# Minibinder variants against an RNA polymerase alpha subunit C-terminal domain-containing protein

The target was a bacterial RNA polymerase alpha subunit C-terminal domain-containing protein.

Target sequence: MTAISKNKRTCKNGHHYFKTSDCPTCPICEAERKPDFGLLAVLSAPARRALESKNIKTVADLSQYTQREILSLHGIGPSSLPKLLEELNKNGLTFKDL

Starting minibinder sequence: SPNEMWDLLNELWELFKAAGVPNAEIVADDIMEEYDYKEPKSPEEAKKHFSKIVEEAGEKKLKKIFDEWIPKFIRVFRRNQ

Backbone model:
């Protein structure tokens, strides 16, 4: 009889990873879907998903939101704003005005 | 505040990324995703769960960074309870 490890997981794409809870997210799949370039490439996985929840994938998308709206997202903190603003400014953009 | 905790978690992500060891970002992302899925009930529970993730990675440099970072996380966690 094969012992079952409560903390070891295999995702539908065959990745083996360790979890401390029943969280369903495969961290290897998340790393693989991270873009190589652009806004999402400089963010942690939860921060990427926070922006994706509002269909924000590019700095042009991001520029349509105020700083306050972005700070309301789960996974984003105020120290993230200078980083996001830097990405906007590289492209001649800024956050939406109030 | 919840935003304060995310600042600390994203700080850890940046510290791990800067370490330059294999899979550093994945380890930090995993800690952050576990926190997002189910917030720990206490700072002791958080330390226990995050420590397991760091120990599984087997990277001394990440363990050192985590050990230096975790006291600040605990202090802020308690302040927000």
């Amino acid at each position: 009889m094969t012992a079952i490890s409560k903390n070891k997981r295999t995702c539908k794409n065959g990745h083996h990873y360790f979890k401390t809870s029943d969280c369903p997210t495969c961290p290897i799949c998340e790393a693989e879907r991270k873009p190589d370039f652009g806004l999402l490439a400089v963010l942690s996985a939860p921060a990427r998903r926070a922006l994706e929840s509002k269909n924000i994938k590019t700095v042009a998308d991001l520029s349509q939101y105020t700083q306050r709206e972005i700070l309301s997202l789960h996974g984003i903190g105020p120290s993230s704003l200078p980083k996001l603003l830097e990405e906007l400014n590289k492209n001649g953009l800024t956050f939406k005005d109030l | 505040s919840p935003n304060e905790m995310w600042d600390l978690l994203n700080e850890l992500w940046e510290l791990f990324k800067a370490a330059g060891v294999p899979n550093a970002e994945i380890v930090a992302d995993d800690i952050m995703e576990e926190y997002d899925y189910k917030e720990p009930k206490s700072p002791e529970e958080a330390k226990k769960h995050f420590s397991k993730i760091v120990e599984e990675a087997g990277e001394k440099k990440l363990k050192k960074i985590f050990d230096e970072w975790i006291p600040k996380f605990i202090r802020v966690f308690r302040r927000n309870q």

All structures and binding outcomes described here were computed, and none was measured.

## 1. I26W

Binder I26, in helix 2, rested against target P27 and A31. The I26W variant was predicted to bind far less strongly than the starting design, which remained the baseline. Tryptophan kept the contact with target P27 but lost A31, suggesting that its broad ring fitted this small nonpolar patch poorly.

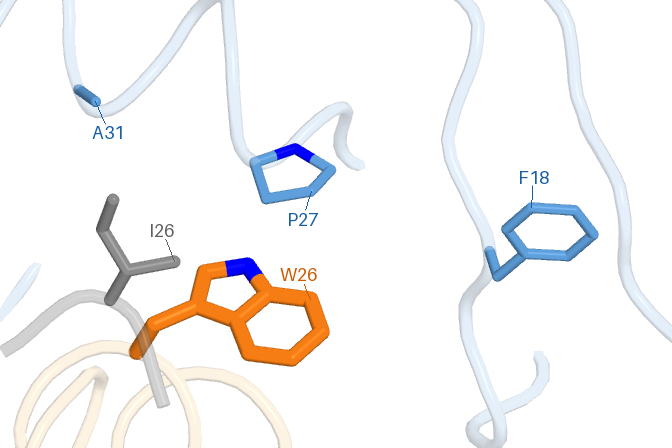
I26W, with the old side chain in gray, the new one in orange, and target F18, P27 and A31 in blue. Here and below, any dashes link polar atoms that lie close in one sampled model; the description keeps to bonds found in a majority of the models.

## 2. W13Q

Binder W13, in helix 1, covered target V42, L43 and S44. The modelled interaction suffered greatly with W13Q, which was discarded. Glutamine reached only target S44, and binder N10 lost its hydrogen bonds to target S44 and G75. The indole probably both buried nonpolar surface and steadied the neighboring polar contacts.

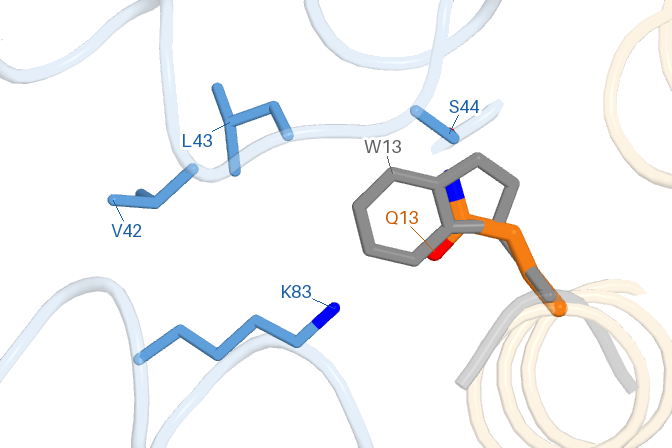
W13Q with target V42, L43, S44 and K83.

## 3. D7Y

Binder D7, in helix 1, lay against target G77, P78 and S79, hydrogen bonding to the backbone and side chain of S79. The computed verdict on D7Y was a large loss, and the baseline stood. Tyrosine only grazed target S79, and binder N10 lost its hydrogen bonds. A small carboxylate likely suited the start of this target helix, where backbone amides are available as donors.

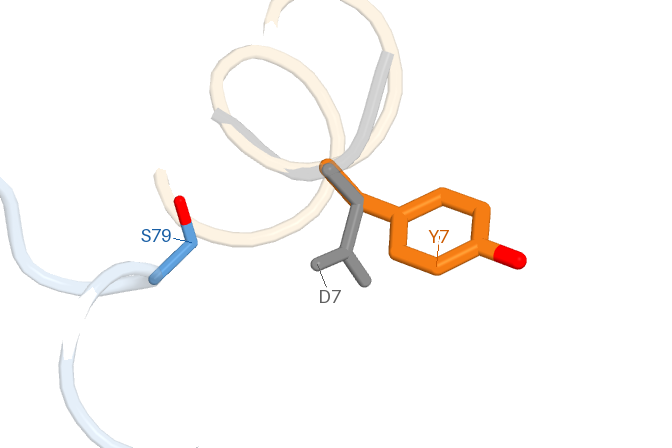
D7Y with target S79, the old binder superimposed on the new pose.

## 4. E14Y/Y37V

Binder E14, in helix 1, formed a salt bridge with target K83, while binder Y37, in helix 2, lay along target D22, C23 and P24. E14Y/Y37V was predicted to be highly detrimental and was dropped. The variant could not be placed reliably on the target. Loss of the charge pair, the aromatic packing at position 37 or both could have been responsible.

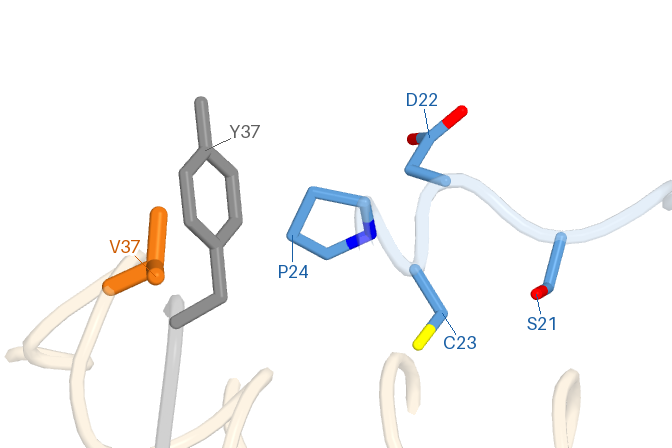
Y37V with target S21, D22, C23 and P24.

## 5. W6Y

Binder W6, in helix 1, sat against target P46, H74 and G75. The W6Y variant's predicted grip was far looser than before, so tryptophan stayed. No dependable bound arrangement emerged. Aromatic character alone was apparently insufficient, perhaps because the larger indole was needed to span the target's proline and nearby loop.

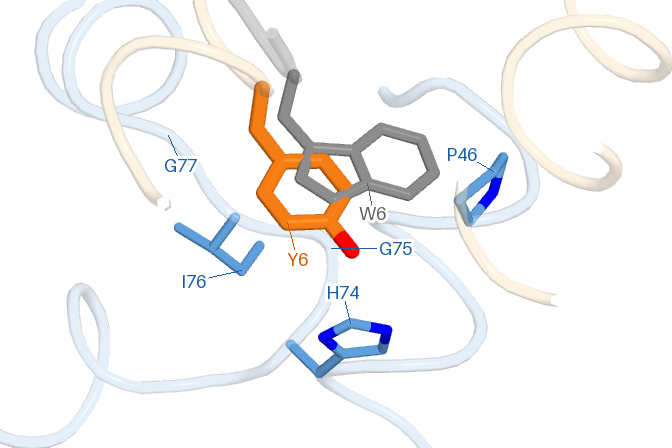
W6Y with target P46, H74, G75, I76 and G77.

## 6. D29Y

Binder D29, in helix 2, touched target A45 and hydrogen bonded to its backbone. D29Y was strongly unfavorable for predicted binding and was rejected. The variant's position on the target was uncertain. A bulky ring probably could not reproduce the close approach of aspartate to the target backbone.

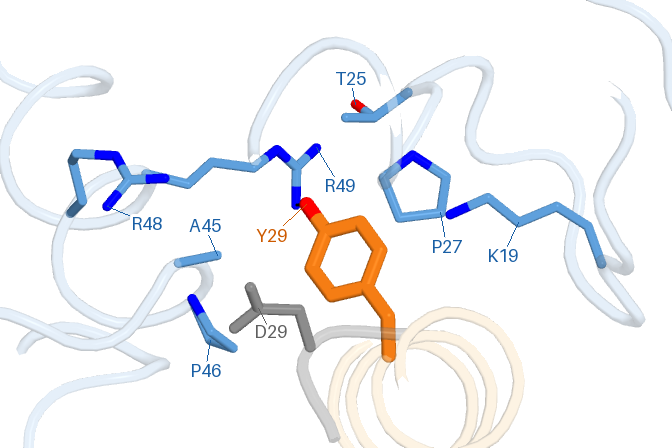
D29Y with nearby target residues, including A45, P46 and R49.

## 7. Y37I

Binder Y37 contacted target loop residues D22, C23 and P24. The Y37I variant was predicted to bind much less strongly than the baseline and was set aside. Isoleucine touched the same residues, and binder K38 gained a salt bridge to target D22, but binder I26, E34 and E56 lost contacts with target A31, S21 and F18, respectively. Exchanging a flat ring for a branched side chain may have altered how the binder sat.

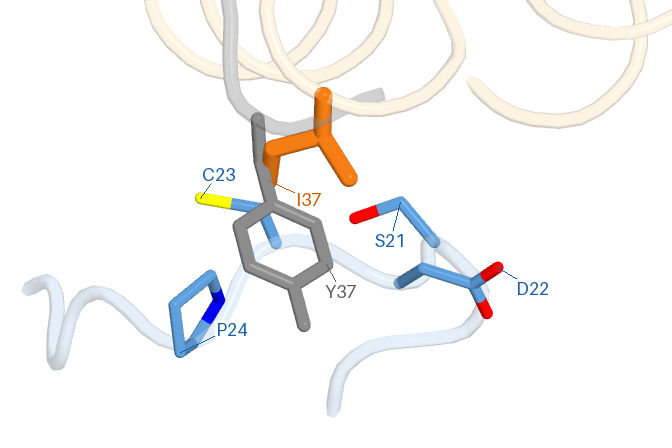
Y37I with target S21, D22, C23 and P24.

## 8. D30Q

Binder D30, in helix 2, made a salt bridge with target K19 and touched P27. The computed interaction was essentially unaffected by D30Q, and the baseline was kept. Glutamine still met target P27 and hydrogen bonded to the backbone of target F18. That bond, with added packing elsewhere on target F18 and T20, may have offset the missing salt bridge.

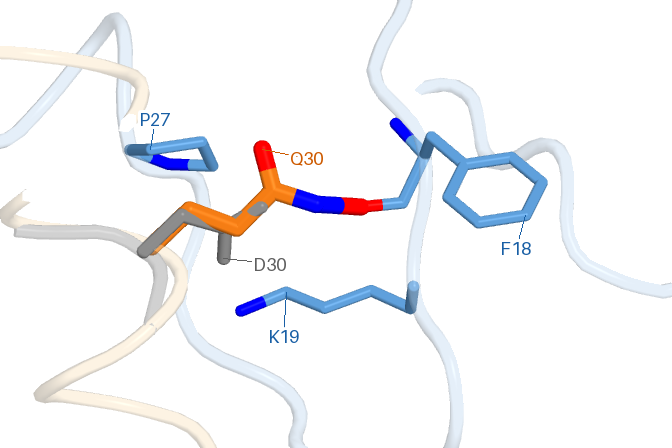
D30Q with target F18, K19 and P27.

## 9. N3R/Y37F

Binder N3, in helix 1, touched target P78, and binder Y37 covered target D22 through P24. The predicted verdict on N3R/Y37F was neutral, and neither mutation was adopted. Arginine hydrogen bonded to the backbone of target L71, while phenylalanine kept the loop contacts and added target S21. Taken with step 7, this suggested that the ring mattered more than the hydroxyl, although the paired mutations could have masked each other.

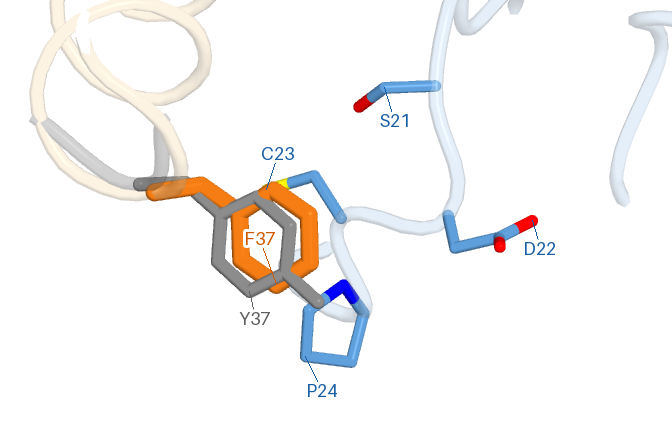
Y37F with target S21, D22, C23 and P24.

## 10. E33Y/K52L

Binder E33, in helix 2, touched target T25 and P46 and formed a salt bridge with R49, but lay near the like charge of target E30. Binder K52, in helix 3, touched target T20. E33Y/K52L was predicted to be beneficial and became the baseline.

Tyrosine gave up the salt bridge, packed against target T25, E30, A45 and P46, and hydrogen bonded to E30. Leucine made no persistent target contact. Relief of charge repulsion was a plausible reason, but neither mutation was tested alone.

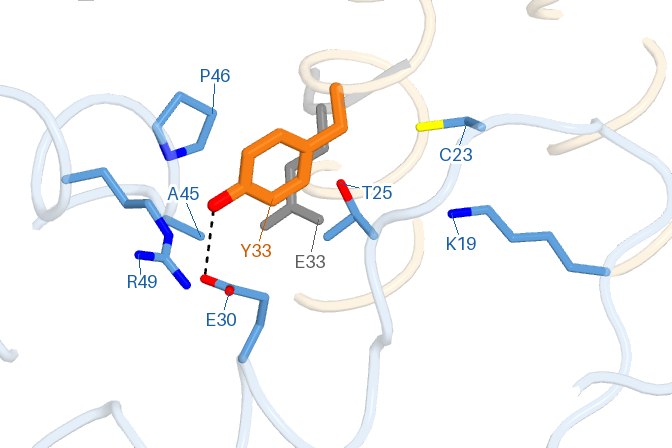
E33Y with surrounding target residues, including T25, E30, A45, P46 and R49.

## 11. D29I/D36T

In binder helix 2, D29 hydrogen bonded to the backbone of target A45, and D36 to target H74. The modelled grip of D29I/D36T was far looser than that of the baseline, which was retained. No reliable complex was obtained. The result was consistent with a need for aspartate at position 29, as in step 6, although D36T may also have contributed.

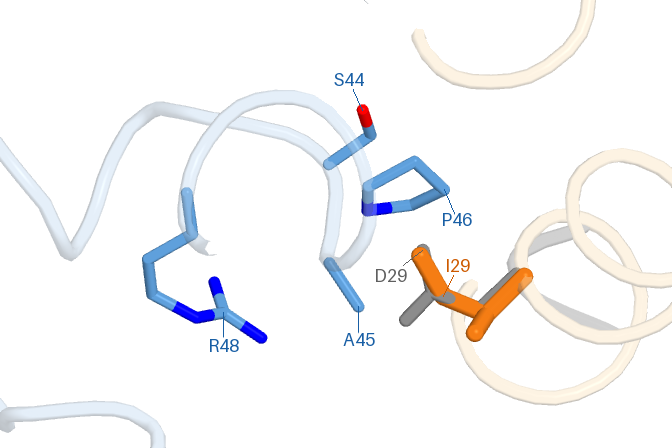
D29I with target S44, A45, P46 and R48, the variant superimposed on the earlier design's pose.

## 12. N3S/E25S

In this baseline, binder N3 hydrogen bonded to the backbone of target L71, and binder E25, in helix 2, formed a salt bridge with target K34. N3S/E25S was unfavorable for predicted binding and was not kept. Binder S3 only brushed target I76, G77 and P78, and binder S25 had no lasting partner. The serines were probably too short to maintain the old contacts, though their separate costs were unknown.

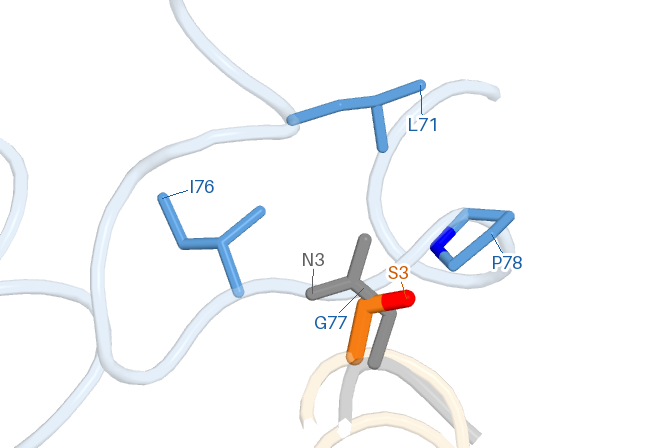
N3S with target L71, I76, G77 and P78.

## 13. I26R

Binder I26 leaned on target P27. The I26R variant was predicted to bind less strongly than the baseline, so isoleucine remained. Arginine touched both target P27 and I28, so the contacts alone did not explain the loss. Together with I26W, the result suggested that this patch preferred a compact aliphatic side chain.

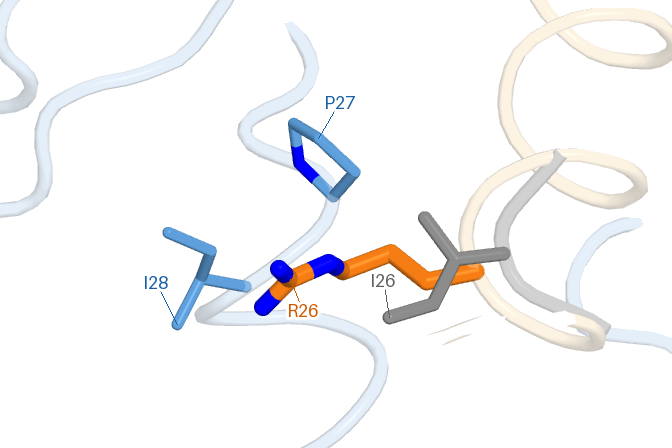
I26R with target P27 and I28.

## 14. Y33D

Binder Y33 contacted target T25, A45 and P46 and hydrogen bonded to target E30. The predicted interaction benefited from Y33D, which joined K52L in the new baseline. Aspartate touched target T25 and restored the salt bridge to R49, while binder E34 gained contacts with target K19 and T20. Binder N3 lost its bond to target L71, and binder D36 its packing against target H74. Being shorter than the original glutamate, aspartate may have paired with target R49 while staying clear of target E30.

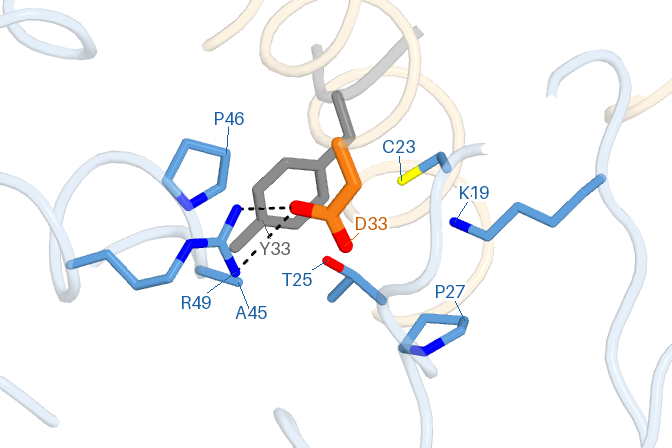
Y33D with nearby target residues, including K19, T25, P46 and R49.

## 15. H49K

Binder H49, in helix 3, rested on target T20. The computed verdict on H49K was a loss, and histidine was retained. Lysine still touched target T20, but binder E34 lost its bond to the backbone of target S21, binder E56 its salt bridge to target K8, and binder I26 its contact with target I28. The flexible lysine may have supported this part of the interface less well than the ring.

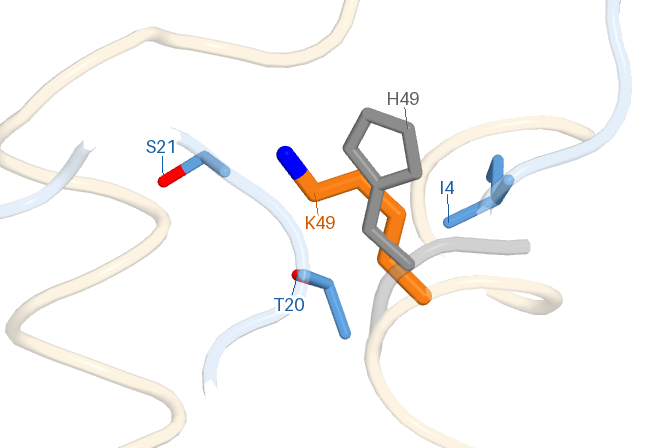
H49K with target I4, T20 and S21.

## 16. E34Q/L52F

Binder E34, in helix 2, touched target K19 and hydrogen bonded to the backbones and side chains of target T20 and S21. Binder L52 now contacted target F18 and T20. E34Q/L52F was predicted to be detrimental and was dropped. Glutamine retained only target S21 as a partner, phenylalanine spread over target N7, F18, K19 and T20, and binder I53 and E56 lost contacts with target F18 and K8, respectively. A thinner hydrogen-bond network, crowding by the ring or both could have caused the loss.

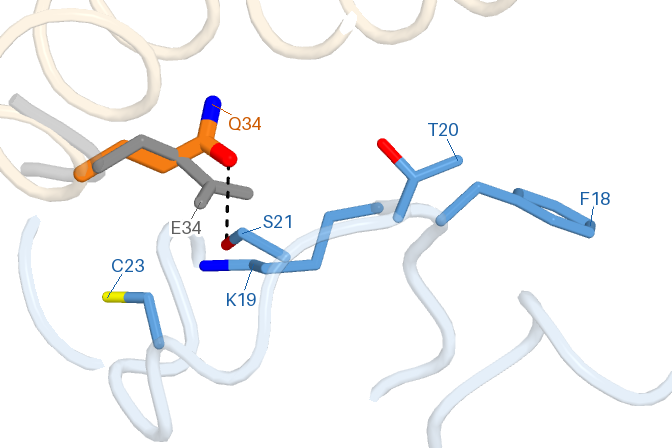
E34Q with target F18, K19, T20, S21 and C23.

## 17. L52M

Binder L52 lay against target F18 and T20. The L52M variant's expected grip was about as tight as before, and leucine was kept. Methionine met the same residues, and binder N3 regained its bond to the backbone of target L71. The site appeared to accept either of these similarly sized nonpolar side chains.

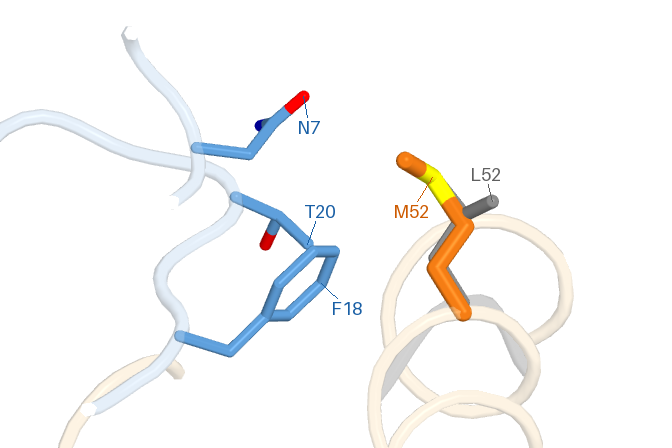
L52M with target N7, F18 and T20.

## Final design and target preferences

The best design was the baseline from step 14. It differed from the start by E33D/K52L and was predicted to bind far better, with a confidently modelled interface.

Final sequence: SPNEMWDLLNELWELFKAAGVPNAEIVADDIMDEYDYKEPKSPEEAKKHFSLIVEEAGEKKLKKIFDEWIPKFIRVFRRNQ

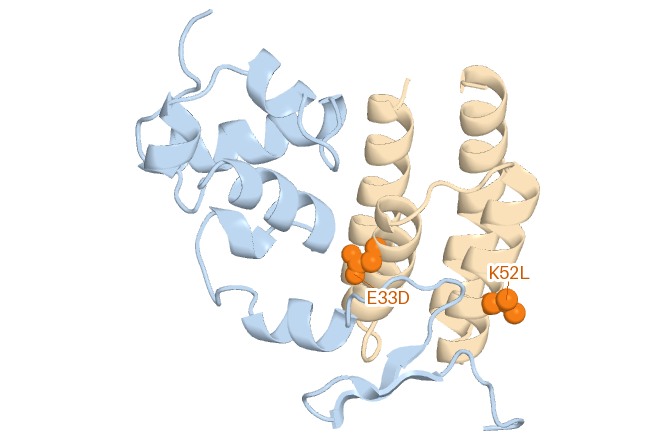
The final complex, with the target in pale blue, the binder in pale orange and the E33D/K52L side chains as orange spheres.

In binder helix 1, the predictions favored tryptophan at position 6, against target P46, H74 and G75, and at position 13, against target V42 through S44. Between them, binder D7 hydrogen bonded to target S79, and binder N10 to target S44 and G75.

In helix 2, they favored a compact aliphatic residue at 26, aspartate at 29 for the backbone of target A45, and an aromatic ring at 37 for the target loop around C23. The best design also placed a short acid at 33 beside target R49 and kept glutamate at 34 for target T20 and S21. In helix 3, histidine was preferred to lysine at 49, while leucine and methionine served about equally at 52. Binder position 30 tolerated glutamine in place of its charge.

The predictions argued against shrinking either interface tryptophan, putting bulky rings at binder positions 7, 26 or 29, placing arginine at 26, or replacing the ring at 37 with a branched side chain.